Nanobody substitutions against ribosomal protein L30

The target was the bacterial 50S ribosomal protein L30.

Target sequence: MAQQQHKYFEVKLVRSGLGRQQSQRKTLEGLGLTRVGRVRYFKDTPPIRGMLYKVGYLLQVTARAGEKPPSARDKARPRRGDR

Starting nanobody, numbered sequentially along the chain: QVQLQESGGGLVQAGGSLRLSCAASGSTDLIWVMGWYRQAPGKEREFVAGIDFVRSTKYADSVKGRFTISRDNAKNTVYLQMNSLKPEDTAVYYCAVIVRLREGGTMDDPANYDYWGQGTQVTVSS

Computed backbone of the complex, before any changes:
Amino acid sequence: MAQQQHKYFEVKLVRSGLGRQQSQRKTLEGLGLTRVGRVRYFKDTPPIRGMLYKVGYLLQVTARAGEKPPSARDKARPRRGDR
Amino acid sequence: QVQLQESGGGLVQAGGSLRLSCAASGSTDLIWVMGWYRQAPGKEREFVAGIDFVRSTKYADSVKGRFTISRDNAKNTVYLQMNSLKPEDTAVYYCAVIVRLREGGTMDDPANYDYWGQGTQVTVSS
């Protein structure tokens, strides 16, 4: 148990947001969690914690140590800007 | 399966202080709420304090101003600082956690808690 802090969250949408309040649906949309089974990764920050808690009953969340895995957006950005 | 281990109980004179700790292990699932309950002989188990993932807290009226709950999310550990202890605080103190969050669920409903510790005795003598 050498690690004392997690660095990111692994987040899976496990229940549909359909029929939920608009603020909850917009929170899921902002997290990019629009399909059941979708998995995303987020840095552990106060705004992210708040969003996860708001819709947490629809989620499976795992706290992870180490660096957050790259997103598809991160991989694409350097290629667009380079030769 | 979450395992909960309480520590810090004991015998103390009225007016004294104790600090309880409870470490959770054995699960990669996020712990949304960590709480403390207590049960005195012949009485029902009662809510003492709870703290959620964003560090919002709730206290039973009987302990407000005397007890402080805190948590260390990196260690999955909850603490209860108990000051100005009274003989009426004598009980077995239980740690409990919510891993499966419910819409509209509250910290002071024991039915919402998924895992419970074995308890630690706190005895306050006059």

All structures and binding effects here were computed, and only experiments could confirm them.

The first round made V33L in the binder's CDR1, and computed binding went up. Valine had only grazed Y53, on a helix of the target, whereas leucine rested against it. The extra carbon probably gave this nonpolar side chain the reach it needed to meet the aromatic ring. The variant became the best design so far.

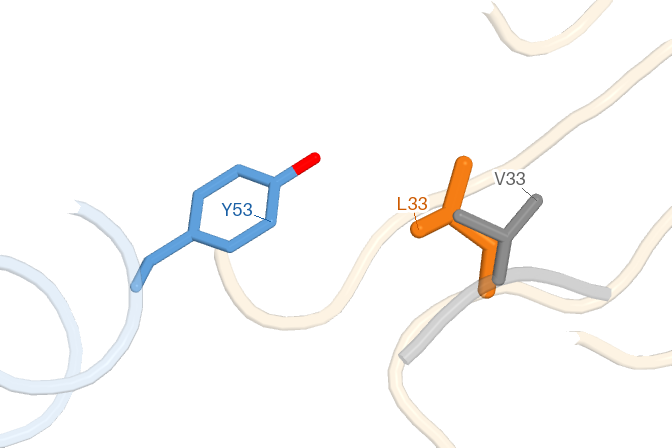
V33L beside target Y53, with the old side chain in gray, the new one in orange and the target in blue. Each close-up shows one of several predicted models, with close polar atoms joined by dashes; the text counts only contacts that most of the models share.

Round two tried T28D, also in CDR1, and the prediction was essentially unchanged. Threonine had lain loosely beside V61 and T62 on a target strand. Aspartate formed a salt bridge with the target's R64, and its backbone hydrogen-bonded to that of A63. The new bonds may only have repaid the cost of drawing charged groups away from water. The substitution was not kept.

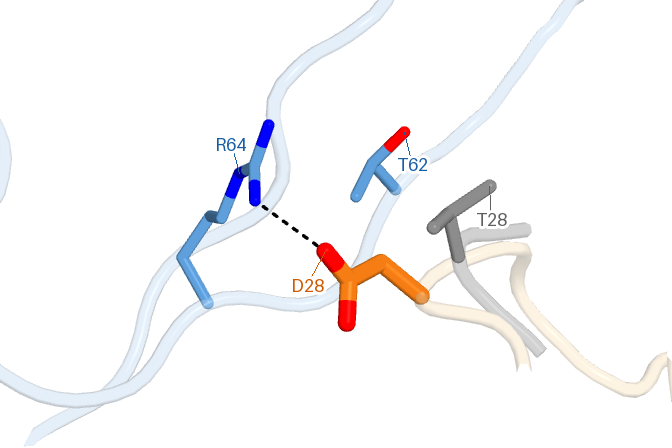
T28D with target residues T62 and R64.

In round three, V54E in CDR2 ranked worse. Like valine, glutamate lay against the target's R49 and Y53, and it added a hydrogen bond to the backbone of G50. It formed no salt bridge with R49, however, and the binder's F53 lost contact with the target's F9. A partly buried charge may have cost more than the hydrogen bond returned, and valine stayed.

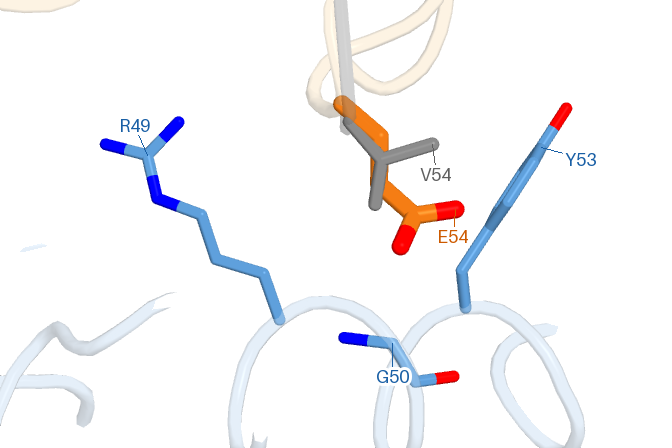
V54E with target residues R49, G50 and Y53.

Round four combined D29M in CDR1 with D52N and F53I in CDR2, and it came out ahead in the prediction. Methionine, like aspartate before it, only brushed the target strand. Asparagine preserved the hydrogen bond and close contact with target Y53 while removing a charge. Isoleucine still lay against the target's R49 and Y53, but gave up phenylalanine's contact with F9 and the backbone hydrogen bond to R49.

Elsewhere, binder L30 now reached target F9 and binder T28 made a backbone hydrogen bond with A63, although binder L33 slipped off Y53. CDR1 may have settled more closely along the strand, but no single substitution could be credited. All three were carried forward.

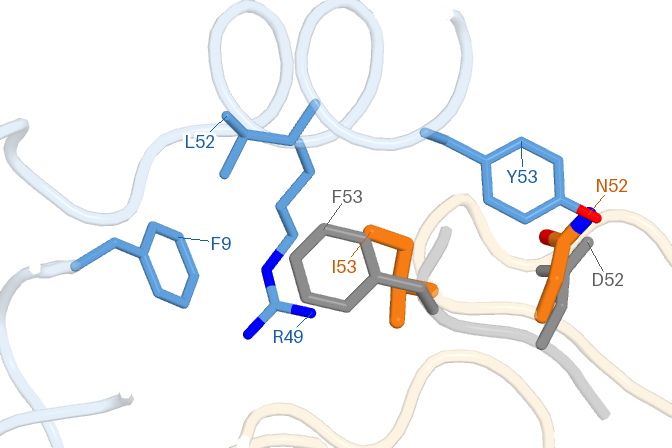
F53I and D52N with target residues F9, R49, L52 and Y53.

Round five made T28A and L30A in CDR1 and L101Y in CDR3, and computed binding fell sharply. The variant could not be placed reliably on the target, so its contacts were unknown. Binder L30 had covered the target's F9 and V61, and L101 had rested on Y53 and G56. Alanine would cover much less surface and tyrosine might crowd the helix, but either explanation was conjecture. The set was dropped.

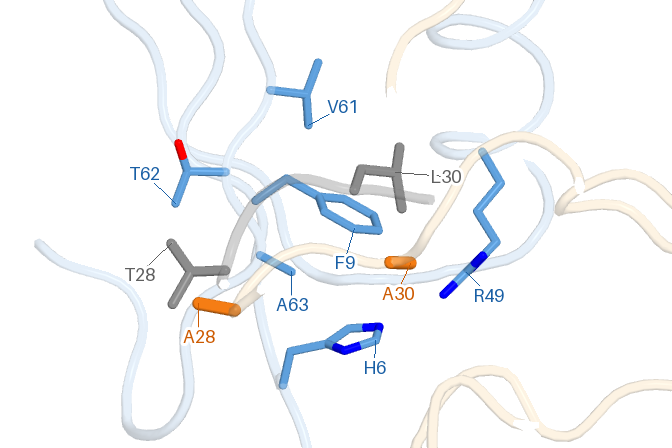
L30A and T28A, laid onto the earlier design's pose, near target F9, V61, T62 and A63.

R102W in CDR3, the sole substitution of round six, was predicted to impair binding severely. Arginine had made only a glancing contact with the target's Y57, and the tryptophan variant had no dependable binding pose. So light a contact did not explain the loss. Arginine, which was retained, may have mattered for the loop's shape or its exposure to water.

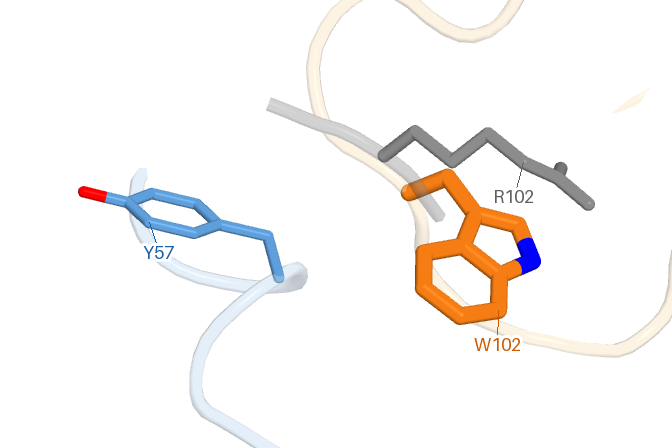
R102W beside target Y57.

With L101N in round seven, the design ranked far worse. Leucine had reached from CDR3 to both Y53 and G56 on the target helix. Asparagine touched only G56, and the binder's W32 also lost its hold on Y53. Because the two side chains are similar in size, the result suggested that this spot needed a nonpolar surface. Leucine stayed.

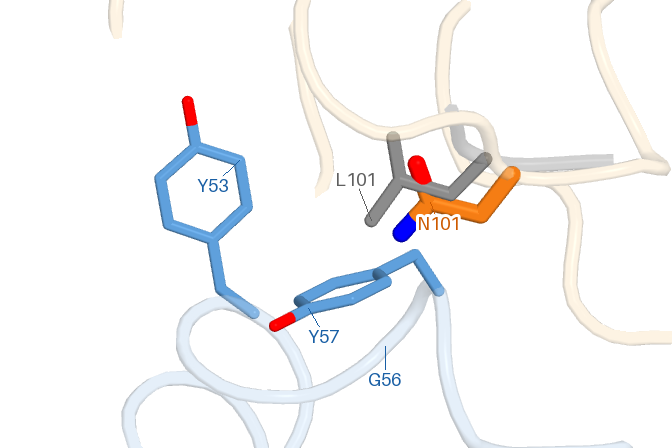
L101N with target residues Y53, G56 and Y57.

Round eight brought together T28H, N52L and E103L, one in each CDR, and finished far behind in the prediction. Histidine kept the backbone bond to target A63. The new leucines still touched the target's Y53 and Y57, but position 52 lost its hydrogen bond to Y53 and position 103 its salt bridge with R20, in a target loop. Binder I53 also came away from Y53, while L101 gained contact with Y57. The lost polar pairings may have contributed, and none of the substitutions was kept.

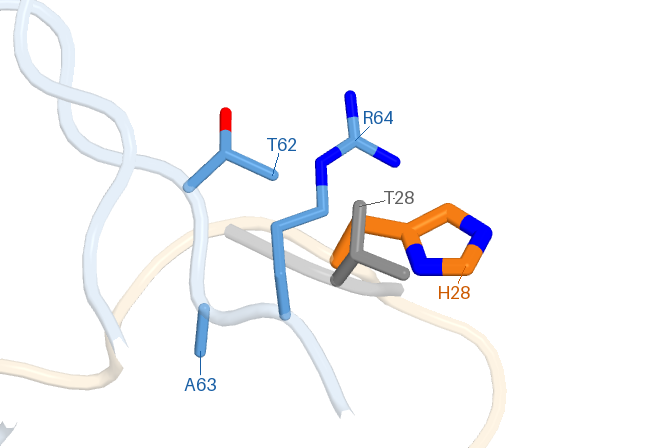
T28H with target residues T62, A63 and R64.

Computed binding also dropped steeply in round nine, with T28Q, W32Y and R102L. No trustworthy pose emerged. Binder W32 in CDR1 had spanned the target's L52, Y53 and G56 on the helix and V61 on the strand, an area that tyrosine's smaller ring might not cover. Yet the variant also lost R102, whose replacement had already been costly, so the cause remained open. It was discarded.

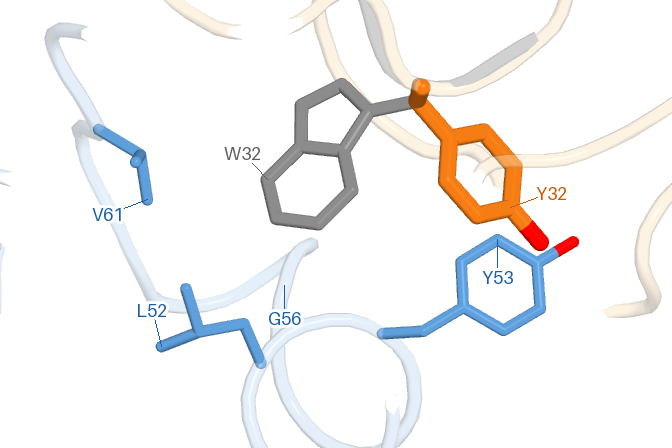
W32Y, laid onto the earlier design's pose, with target L52, Y53, G56 and V61.

Round ten made T28D, V54T and, in CDR3, I98T, and the design ranked better. Aspartate kept the backbone bond to target A63 and added the salt bridge with R64. Threonine 54, similar in shape to valine, stayed against target R49, while position 98 had no consistent target contact before or after. Binder L33 regained Y53, and N52 lost its hydrogen bond to that tyrosine.

The salt bridge was a tempting explanation, but T28D alone had made no difference in an earlier background. The gain could only be assigned to the group, and this variant became the best design so far.

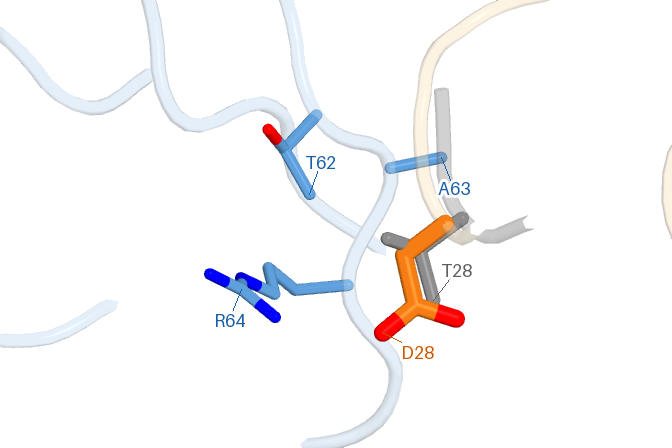
T28D with target residues T62, A63 and R64.

In round eleven, N52W, I53Q and R102M sent computed binding far down. Tryptophan lay against target Y53, as asparagine had, and methionine only skimmed Y57, as arginine had. Glutamine added a hydrogen bond to the backbone of target R49 but lost isoleucine's close fit against R49 and Y53. Binder L33 and L101 also left Y53. Uncovering that ring probably outweighed the extra bond, and the substitutions were set aside.

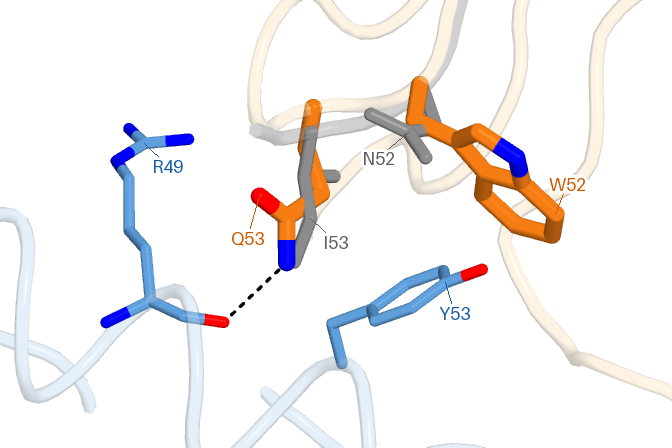
I53Q and N52W with target residues R49 and Y53.

The twelfth round, with L30I, N52W and I53L, ranked far worse and was not kept. Its binding pose was too uncertain to interpret. Binder L30 had fitted against the target's F9 and V61, and I53 against R49 and Y53. Exchanging leucine and isoleucine preserves nonpolar character but moves a branch point, which can matter in a tight site. The bulky tryptophan at 52 was just as plausible a cause.

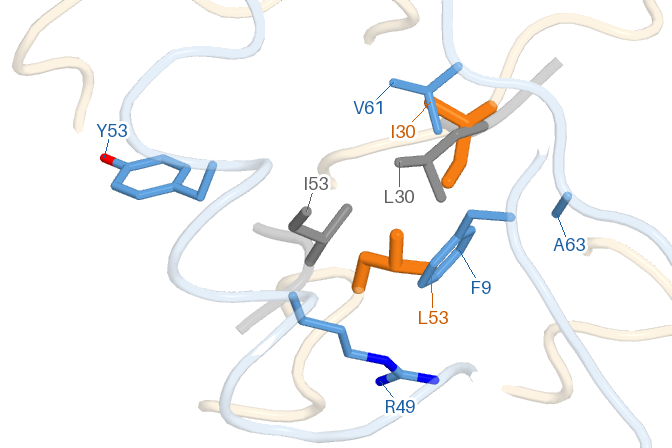
L30I and I53L near target F9, R49, Y53 and V61.

Round thirteen tried D28S, L30Y and N52D, which together were predicted to weaken binding greatly. Serine kept the backbone bond to target A63 but lost the salt bridge with R64. Tyrosine retained leucine's contacts with F9 and V61, and aspartate still touched Y53. The binder shifted on the target, however, and its I53 lost a backbone hydrogen bond to R49. Accommodating the larger ring at 30 may have moved it. The best design so far stood.

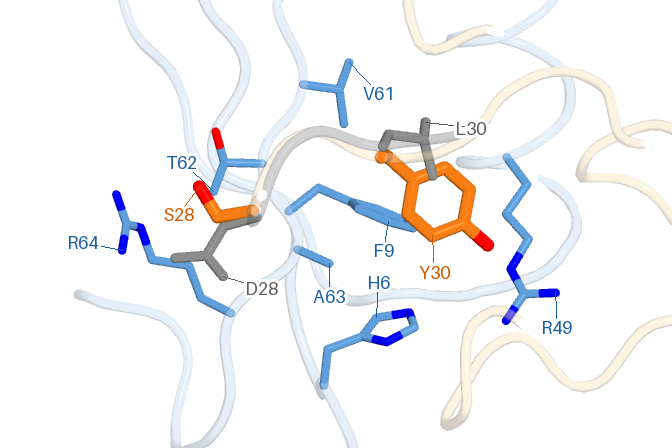
L30Y and D28S near target F9, V61, A63 and R64.

D28G, N52R and T54N came out far behind in the prediction in round fourteen, and were dropped. No reliable complex was obtained. Glycine could not supply the salt bridge to target R64, and the other substitutions altered the CDR2 residues that had met Y53 and R49. An arginine brought near the target's own R49 might have been repelled, though no contacts were available to support that idea.

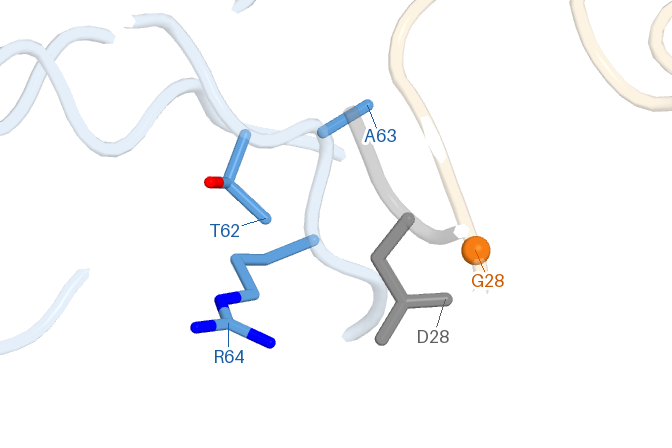
D28G, laid onto the earlier design's pose, with target T62, A63 and R64.

Round fifteen introduced L30F, L33F and T54F, and computed binding went down a long way. The original binder residues had rested against the target's F9 and V61, its Y53, and its R49, respectively. The model could not settle on a placement for the variant. The rigid rings may have overfilled spaces that suited smaller side chains, and none was carried forward.

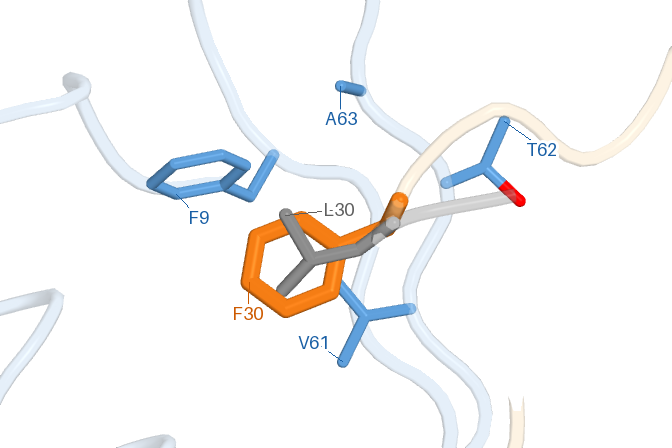
L30F with target residues F9, V61, T62 and A63.

In round sixteen, D28G, R102H and E103P ranked worse. Glycine preserved the backbone bond to target A63, histidine still brushed Y57, and proline took over glutamate's contact with that ring. The salt bridges to the target's R64 and R20 both disappeared. Their loss was a reasonable explanation, although proline could also have constrained CDR3. The earlier residues stayed.

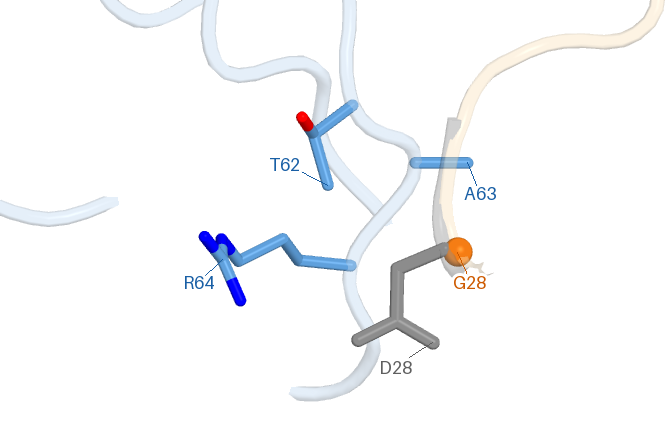
D28G with target residues T62, A63 and R64.

Round seventeen made I53W alone, and the predicted penalty was large. Tryptophan reached the target's F9 and still touched R49, but it lost isoleucine's contact with Y53 and the backbone hydrogen bond to R49. Binder N52 and T54 made new contacts with Y53, without rescuing the design. Phenylalanine had earlier reached F9 while keeping both of the lost interactions, so the larger double ring was probably too much for this site. Isoleucine was retained.

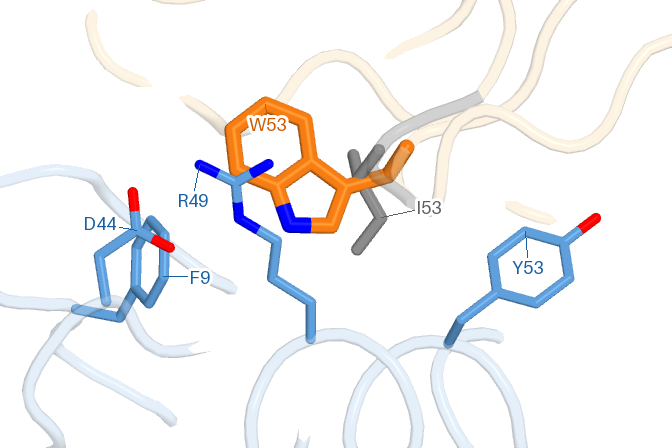
I53W with target residues F9, D44, R49 and Y53.

For round eighteen the substitutions were N52I, I53Y and L101V, and the variant ranked far worse. It had no credible pose from which to read contacts. All three binder positions had touched the target's Y53, so reshaping them together may have spoiled the fit around that ring. Valine, for instance, would have less reach than leucine. The variant was discarded.

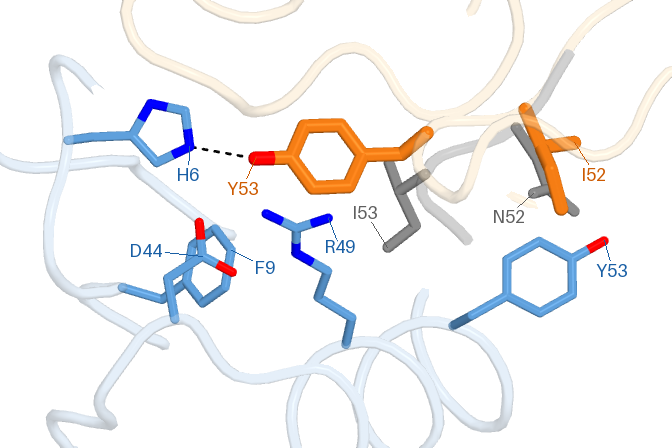
I53Y and N52I near target F9, R49 and Y53.

Round nineteen combined L30E, I53Y and E103L, and computed binding fell heavily. Again the placement was uncertain. Glutamate would put a charge where leucine had met the target's nonpolar F9 and V61, tyrosine would add bulk beside the helix, and leucine at 103 could not pair with target R20. Their separate effects were unknown, and none was kept.

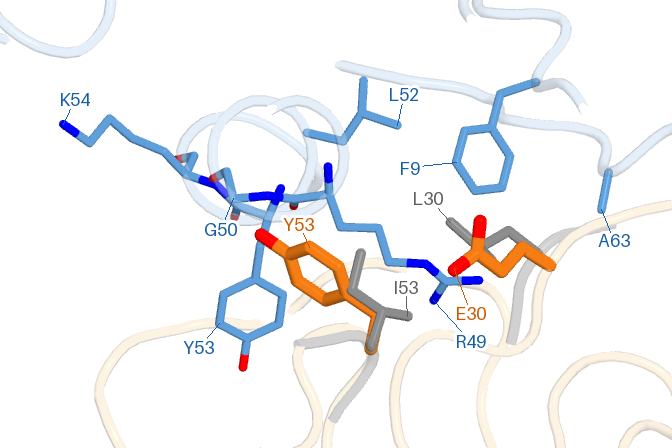
L30E and I53Y, laid onto the earlier design's pose, near target F9, R49, Y53 and A63.

The best design overall came from round ten and carried T28D, D29M, V33L, D52N, F53I, V54T and I98T. It ranked far better than the start, and its interface was predicted with confidence.

Final sequence: QVQLQESGGGLVQAGGSLRLSCAASGSDMLIWLMGWYRQAPGKEREFVAGINITRSTKYADSVKGRFTISRDNAKNTVYLQMNSLKPEDTAVYYCAVTVRLREGGTMDDPANYDYWGQGTQVTVSS

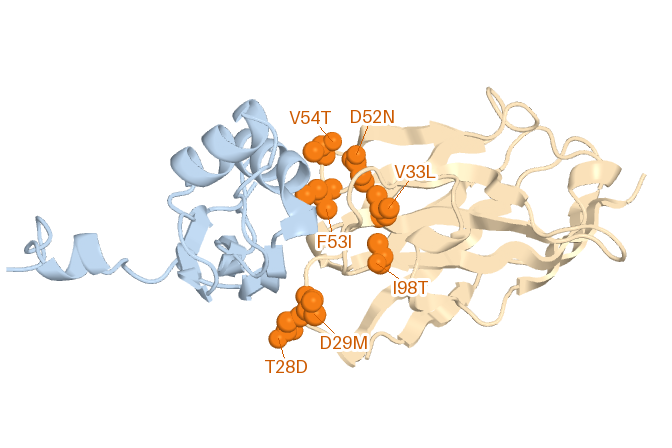
The final complex, with the target in pale blue, the binder in pale orange and side chains that differ from the start as orange spheres.

For this target, the predictions favored a closely fitted, largely nonpolar surface around its Y53. Binder W32 bridged helix and strand, while L33, N52, I53 and L101 gathered around the tyrosine. Single substitutions supported leucine over valine at 33, leucine over asparagine at 101, and isoleucine over tryptophan at 53. Binder position 54, beside target R49, accommodated a small valine or threonine better than the alternatives tried, though only glutamate was tested alone.

Along the target strand, the favored design paired the backbones of binder residues 28 and 30 with A63 and V61, with leucine 30 covering F9 and V61. Acidic side chains at binder positions 28 and 103 met the target's R64 and R20, although neither salt bridge was shown to help on its own. The predictions argued for keeping binder R102 despite its light contact, and for avoiding oversized rings in CDR2, a polar side chain at 101, and hydrogen bonds gained at the expense of nonpolar contact around the target's Y53.